Designing a Nanobody Against a DUF4258 Domain Protein

The target was a DUF4258 domain-containing protein from Bacteroidota, possibly one domain of a longer chain. Its binding site combined several strands with neighboring helices and a loop.

Target sequence: MLFEYSNHCLEQMHVRNISKQIIDSVMNKPDSIIYEKNKQQIYQKVTGQYLYRVFVNANRIPTLIKTVYKTSKISKYKTL

Starting nanobody sequence: EVQLVESGGGLVQAGGSLRLSCVASGILSDNDPMAWYRQPPGNERDWVATIIDDETDYADSVKGRFTVSRDNAKNTLYLQMNSLEPEDTATYYCWDAFDDIWGQGTLVTVSS

Computed backbone of the complex, before any changes:
Amino acid sequence: MLFEYSNHCLEQMHVRNISKQIIDSVMNKPDSIIYEKNKQQIYQKVTGQYLYRVFVNANRIPTLIKTVYKTSKISKYKTL
Amino acid sequence: EVQLVESGGGLVQAGGSLRLSCVASGILSDNDPMAWYRQPPGNERDWVATIIDDETDYADSVKGRFTVSRDNAKNTLYLQMNSLEPEDTATYYCWDAFDDIWGQGTLVTVSS
Repeated sequence: MLFEYSNHCLEQMHVRNISKQIIDSVMNKPDSIIYEKNKQQIYQKVTGQYLYRVFVNANRIPTLIKTVYKTSKISKYKTL
Repeated sequence: EVQLVESGGGLVQAGGSLRLSCVASGILSDNDPMAWYRQPPGNERDWVATIIDDETDYADSVKGRFTVSRDNAKNTLYLQMNSLEPEDTATYYCWDAFDDIWGQGTLVTVSS
């Protein structure tokens, strides 16, 4: 899957040591997707000890990745 | 289109505090990642802090001194800056991920 990365996202990937390989994994096989207004979407996947959250604009071709972060607070974002 | 307006900058002595505000013209969402950046004179824009939902993160140089928060009822993002150092002198910008927009900036000058 092809995507573009915002400058903010590239900086956050560097600061948080998040590889493009991890982003590809989240985007291709997400555990869940949260849908927001104006086709803003949040792709989520647990990888190792972290939940990765990838924030995207699906109105664009290629899809624009706005930012990403990872959190160890996995249970906070699970639906039960 | 959403517009962002920063305020609260000014001249402050080292060790002092300031609180910056970033008011959005549109409605903010907890799921809308927002950030503060700063551009020191003659330098590139550097990341300062990010808030997503209730989770915050900070650049190492400001951890423990700066606190980012937001009040969605007021469509406002805040940056509380404590124990300011001359190296914190910069124009501070807020950024909104969903619209990918920047404010015009507010100048903070920290004198020794």

All structures and outcomes described here were predicted by computation, and none was measured. Residues are numbered sequentially along each chain, not by an antibody scheme. In each trial, a script made one or more swaps in the working design, the best binder so far. CDR1, CDR2 and CDR3 are the nanobody's binding loops.

Trial 1 combined Glu55Thr in CDR2 with Trp95Thr in CDR3. According to the prediction, the variant bound worse than the starting design. Glu55 had lain against target Tyr69 and hydrogen-bonded to target Thr71 and Tyr77, while Trp95 had rested on target His8. The short threonines may have lacked the reach, but the variant could not be placed reliably, and neither swap could be blamed alone.

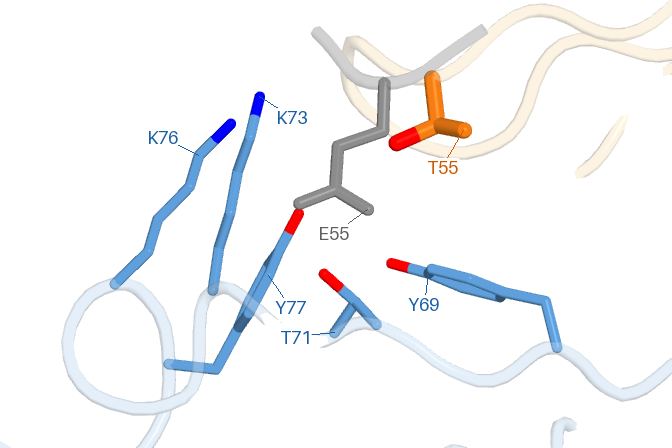
Glu55Thr near target Tyr69, Thr71 and Tyr77, with the old side chain gray, the new one orange and target residues blue. Throughout, dashed lines are the polar contacts of just the one model drawn; the text follows the consensus of the predictions, so the two can differ.

Trial 2 made Asp57Ser in CDR2, and the predicted consequence for complex formation was a gain. Aspartate had formed a salt bridge with target Arg16. Serine hydrogen-bonded to both target Gln12 and Arg16, and binder Thr50 gained a hydrogen bond to target His8. The position apparently did not need a negative charge. This variant became the working design.

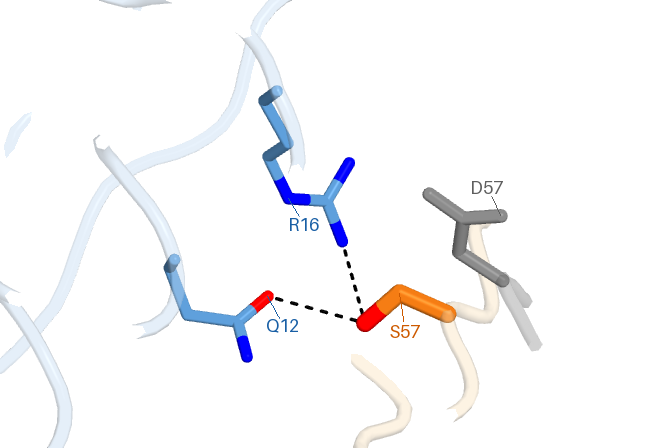
Asp57Ser beside target Gln12 and Arg16.

Trial 3 paired Pro33Ser in CDR1 with Ile52Val in CDR2. Modelled binding was reduced. Pro33 had touched target Phe55 and Thr67, and Ile52 had touched target Phe55 and Tyr69. Both swaps removed nonpolar surface facing aromatic rings, a plausible cost, although no dependable structure emerged to confirm it.

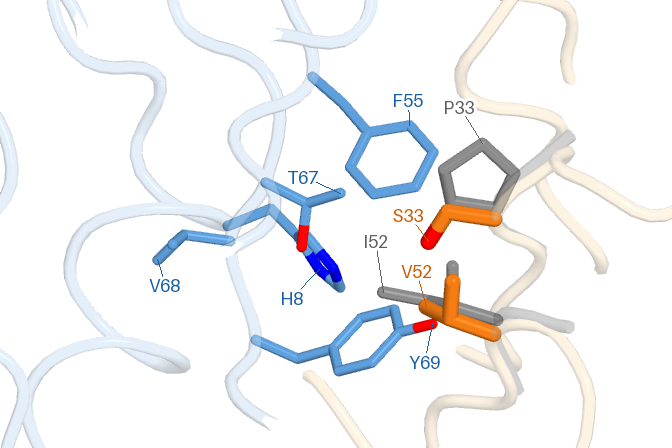
Pro33Ser and Ile52Val near target Phe55, Thr67 and Tyr69.

Trial 4 introduced Asn31Asp and Ala35Tyr in CDR1, and the variant was predicted to bind worse than the working design. Asn31 had hydrogen-bonded to target Glu36 and Arg53, while Ala35 had only grazed target His8. The new arrangement was uncertain. Aspartate may have repelled target Glu36, or tyrosine may have crowded the interface.

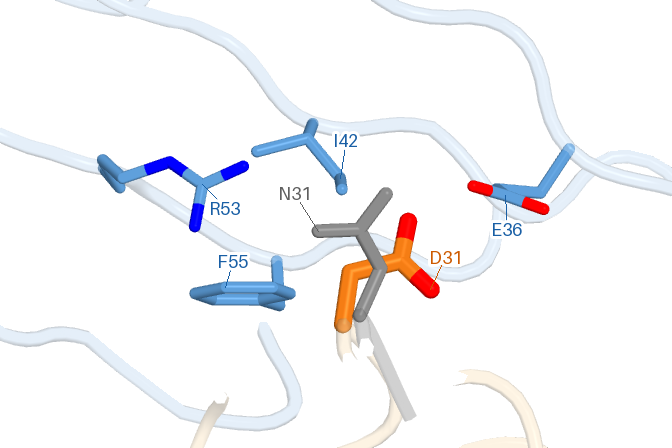
Asn31Asp, laid onto the earlier design's pose, near target Glu36, Ile42 and Arg53.

Trial 5 tested Pro33Ser alone, and the computed result was a loss of binding. This swap was therefore unfavorable even with Ile52 intact. The variant had no well-defined placement, but proline's rigid, nonpolar ring probably shaped the loop as well as fitting against target Phe55 and Thr67.

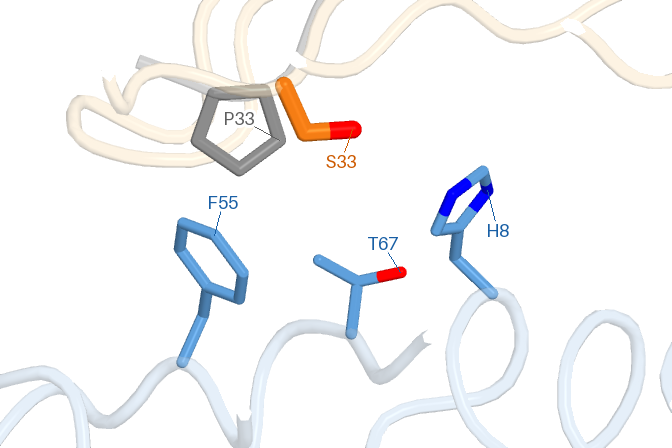
Pro33Ser beside target His8, Phe55 and Thr67.

Trial 6 made Asp54Pro in CDR2, after which predicted binding fell. Aspartate had formed salt bridges with target Lys73 and Lys76. Proline has no charge and restricts the backbone, so either property could have mattered. The modelled complex was too uncertain to distinguish them.

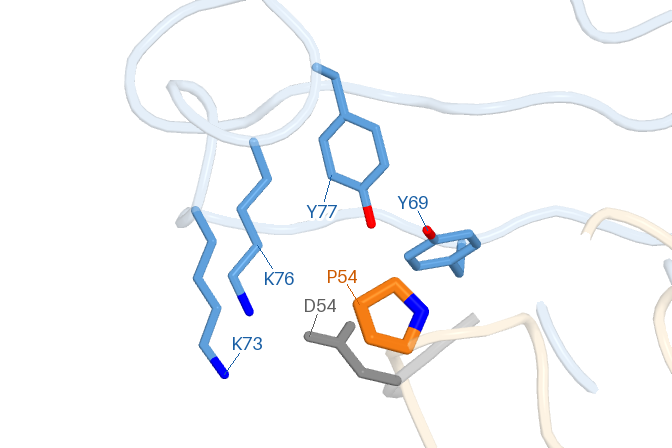
Asp54Pro near target Lys73 and Lys76.

Trial 7 introduced Asn31Tyr, and by the prediction the variant bound about as well as the working design. Tyrosine kept the contact with target Ile42 but lost the hydrogen bonds to target Glu36 and Arg53. Binder Asp99 gained a hydrogen bond to target Gln40, while binder Phe98 lost contact with target Glu36. These changes may have balanced, and Asn31 was retained.

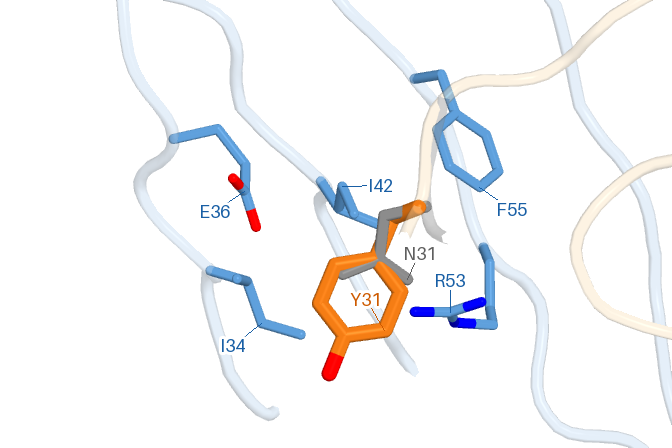
Asn31Tyr among target Glu36, Ile42 and Arg53.

Trial 8 combined Asp53Glu and Glu55Asp in CDR2, with no clear consequence for predicted complex formation. Glu53 kept aspartate's links to target Lys76 and Tyr77 and added a salt bridge to target Arg53. Asp55 stayed against target Tyr69 but traded bonds to target Thr71 and Lys73 for a salt bridge to target Arg16. This basic surface seemed to offer the acids alternative partners. Neither swap was kept.

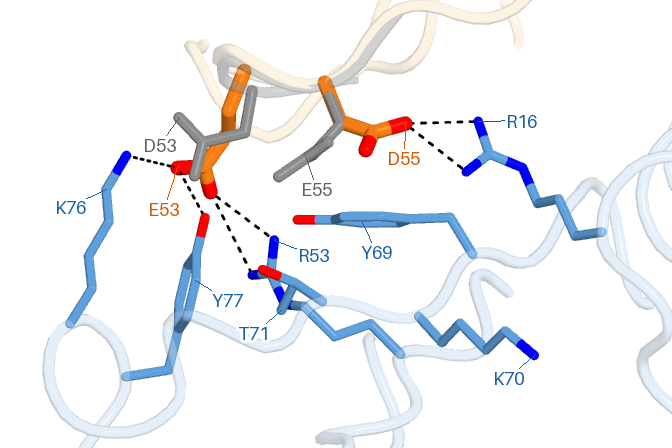
Asp53Glu and Glu55Asp near target Arg16, Arg53, Tyr69, Lys76 and Tyr77.

Trial 9 made Trp95Ile, and modelled binding was essentially unchanged. Isoleucine made no consistent target contact, and binder Thr50 also lost its hold on target His8. However, binder Ala97 now met that histidine, and binder Phe98 shifted from target Glu36 toward Val56 and Asn57. Neighbors may thus have compensated for the missing ring. The working design kept Trp95.

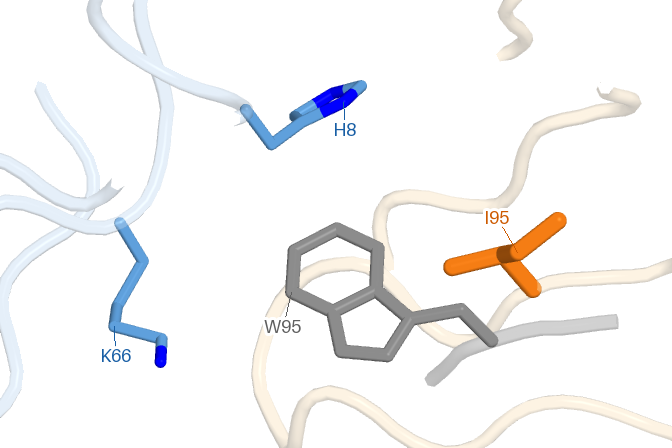
Trp95Ile near target His8 and Lys66.

Trial 10 joined Asp53Val in CDR2 to Ala97Tyr in CDR3. The variant was predicted to bind far worse. Valine could not reproduce aspartate's salt bridge to target Lys76 or its hydrogen bond to target Tyr77, and tyrosine added bulk where alanine had just brushed target Lys66. No reliable complex emerged, and either swap could have been responsible.

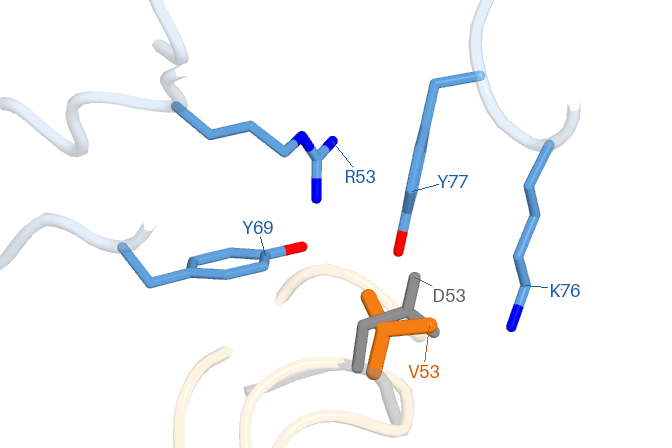
Asp53Val near target Arg53, Lys76 and Tyr77.

Trial 11 paired Ala97Tyr with Asp99Gln, also in CDR3, and the computed consequence was a large loss of binding. Asp99 had made only glancing contact with target Asn38, and the variant's placement was again unresolved. The tyrosine shared with the previous trial suggested a problem with bulk at position 97, although neither trial isolated it.

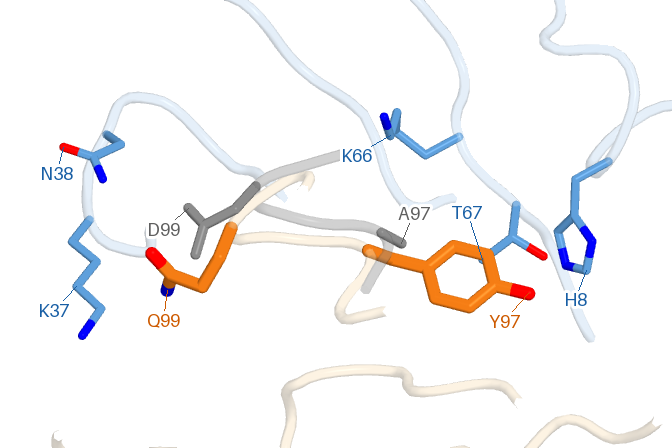
Ala97Tyr and Asp99Gln near target Asn38, Lys66 and Thr67.

Trial 12 made Ala97Asp, and predicted binding declined. Aspartate engaged target Lys66 through a salt bridge and a backbone hydrogen bond. In the binder's framework, Trp47 gained contact with target His8, but Tyr37 lost its hydrogen bond to target Glu11. The new charge pair may not have repaid that disturbance and the cost of stripping water from the acid.

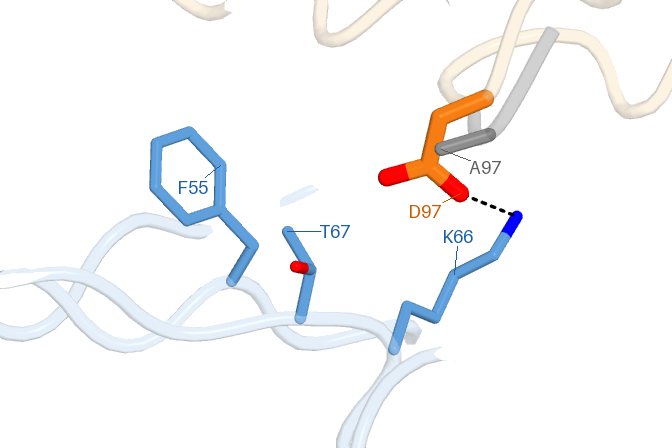
Ala97Asp beside target Phe55, Lys66 and Thr67.

Trial 13 introduced Phe98Trp in CDR3. According to the prediction, the variant bound better than the working design. Phenylalanine had touched target Glu36, Gln40 and Phe55. Tryptophan gave up the first of these but also reached target Ile42, Val56 and Lys66, so its larger ring probably covered the strands more fully. Binder Ile52 and Glu55 also settled against target Thr67 and Thr71, respectively. The swap was carried forward.

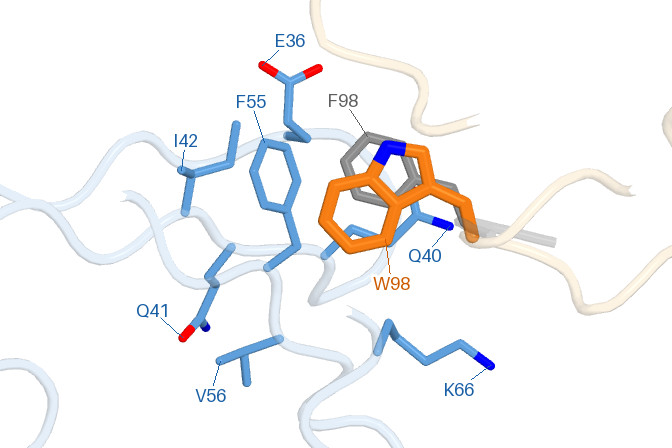
Phe98Trp among target Gln40, Ile42, Phe55, Val56 and Lys66.

Trial 14 combined Ala35Ser with Ser57Ile, and the predicted effect on complex formation was a gain. Residue 35 still only skimmed target His8. Ile57 replaced serine's hydrogen bonds with close contact against target Val15 and Arg16, whose hydrocarbon portions plausibly suited it. Target His8 gained a hydrogen bond from binder Tyr37 in place of packing, and lost its contacts with binder Thr50. Both swaps entered the working design.

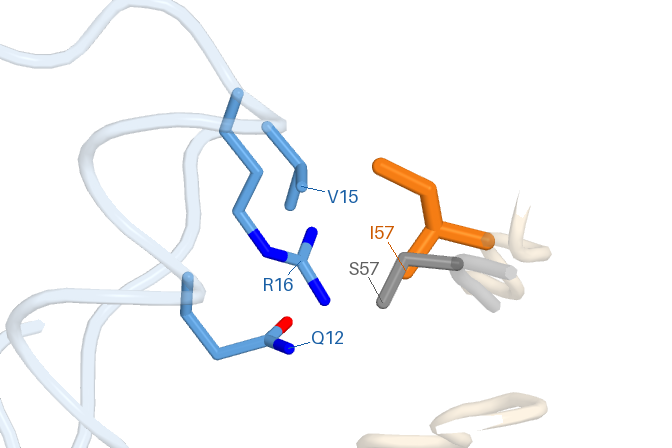
Ser57Ile beside target Gln12, Val15 and Arg16.

Trial 15 tested Asp53Glu alone, and modelled binding was reduced. Glutamate again bridged to target Arg53 and Lys76, but this time lost the hydrogen bond to target Tyr77. Binder Glu55 and Trp98 also lost packing against target Thr71 and Lys66, respectively. The longer acid's fit seemed to depend on its surroundings, since it had been tolerated alongside Glu55Asp in an earlier design.

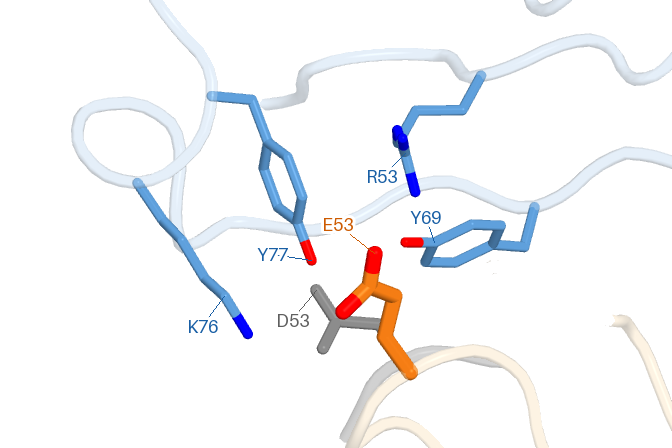
Asp53Glu near target Arg53, Lys76 and Tyr77.

Trial 16 made Ala97Trp, and the variant was expected to bind far worse than the working design. The new ring lay against target Thr67, and binder Asp100 gained a salt bridge to target Lys66, but binder Trp98 lost contact with target Val56. Every larger residue tried at position 97 had accompanied a loss, suggesting that the loop needed a small one to sit properly.

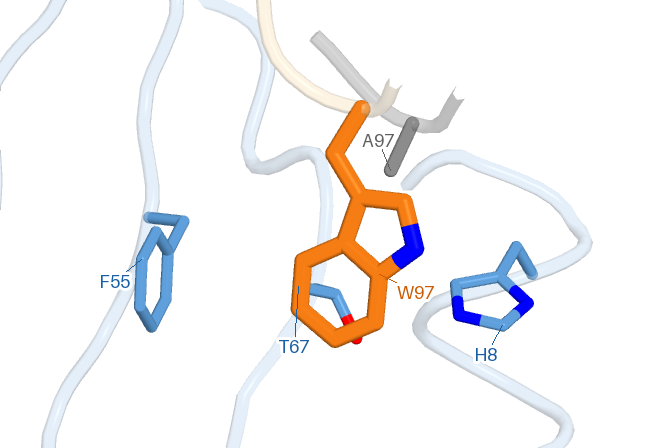
Ala97Trp near target His8, Phe55 and Thr67.

Trial 17 made the reverse swap Ile57Ser, and the computed consequence for binding was a loss. Serine hydrogen-bonded to target Arg16 but gave up isoleucine's packing against target Val15 and Arg16. Because Ser35 stayed in place, this comparison isolated the benefit of Ile57 and implied that nonpolar contact was worth more here than a hydrogen bond.

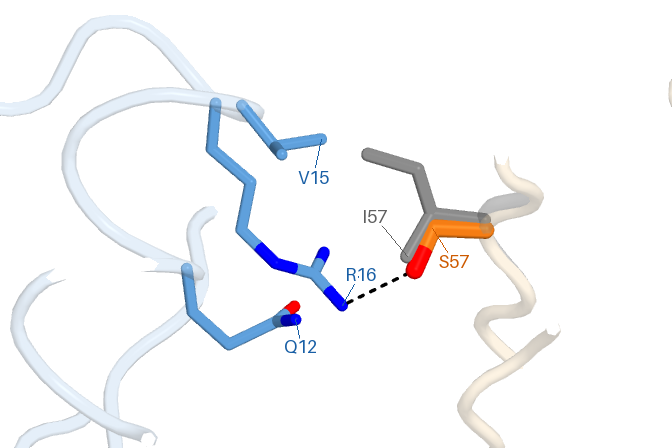
Ile57Ser beside target Gln12, Val15 and Arg16.

Trial 18 introduced Asp100Gln in CDR3, after which predicted binding weakened. Aspartate had scarcely reached target Lys66, whereas glutamine lay against it and formed a hydrogen bond. Binder Trp98, however, again parted from target Val56. The contacts did not clearly explain the result, though removing a negative charge near lysine may have contributed.

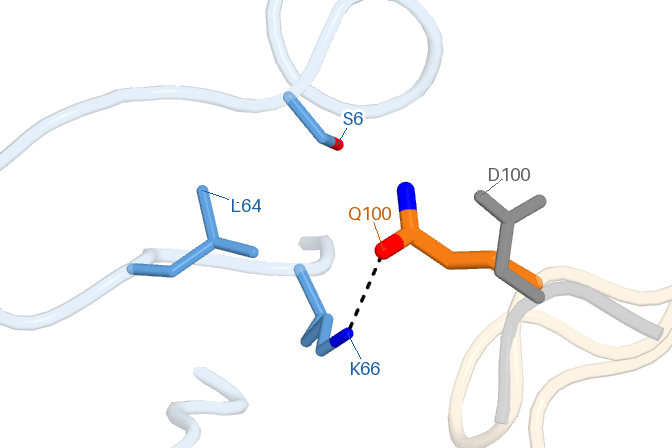
Asp100Gln near target Ser6, Leu64 and Lys66.

Trial 19 made Trp98His, and the variant was predicted to bind far worse. Of tryptophan's partners, histidine kept only target Gln40. Farther away, binder Asp53 traded target Lys76 for Arg53, and binder Asp54 lost its bridge to target Lys73. The smaller, more polar ring probably left the nonpolar patch uncovered and let the binder shift.

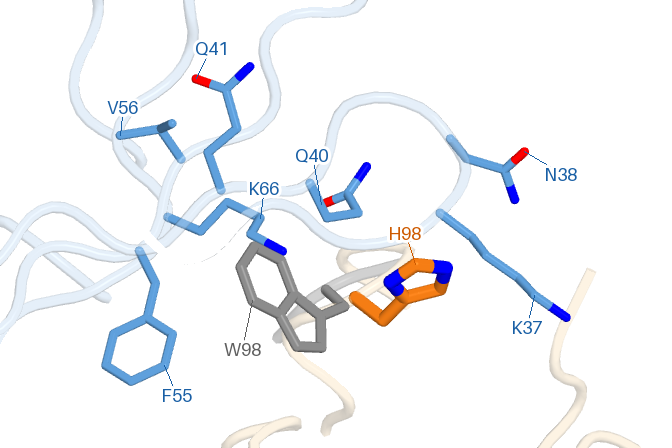
Trp98His near target Gln40, Phe55, Val56 and Lys66.

The best design overall came from trial 14 and carried Ala35Ser, Asp57Ile and Phe98Trp relative to the start. It was predicted to bind far better than the starting nanobody, with moderate confidence in the modelled interface.

Final nanobody sequence: EVQLVESGGGLVQAGGSLRLSCVASGILSDNDPMSWYRQPPGNERDWVATIIDDETIYADSVKGRFTVSRDNAKNTLYLQMNSLEPEDTATYYCWDAWDDIWGQGTLVTVSS

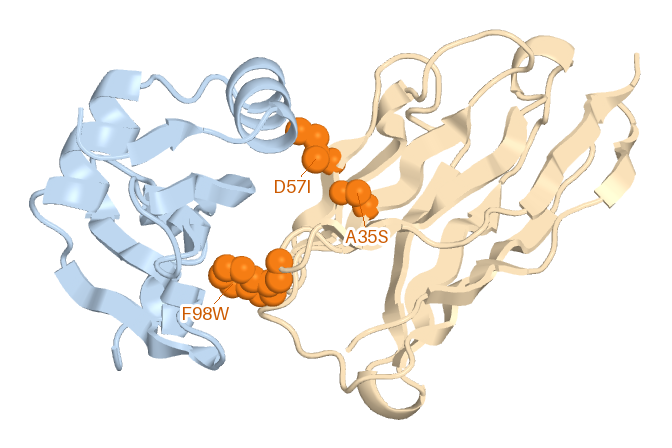
The final complex, with the target pale blue, the binder pale orange and the side chains changed by Ala35Ser, Asp57Ile and Phe98Trp as orange spheres.

Against this target, the predictions favored a large aromatic residue at binder position 98, covering target Ile42, Phe55 and Val56, and a nonpolar one at 57, against target Val15 and Arg16. They favored keeping Pro33, which shared target Phe55 with binder Ile52, and acids at binder positions 53 to 55, facing target Lys73 and Lys76. Binder Tyr37 and Trp47, never varied, met the helix around target Glu11, while binder positions 31 and 95 each tolerated a substitution. The changes to avoid were enlarging Ala97, shrinking Trp98 and replacing Asp54 or Asp100 with the neutral residues tried. An added salt bridge or hydrogen bond did not by itself improve predicted binding, particularly when existing contacts were lost in exchange.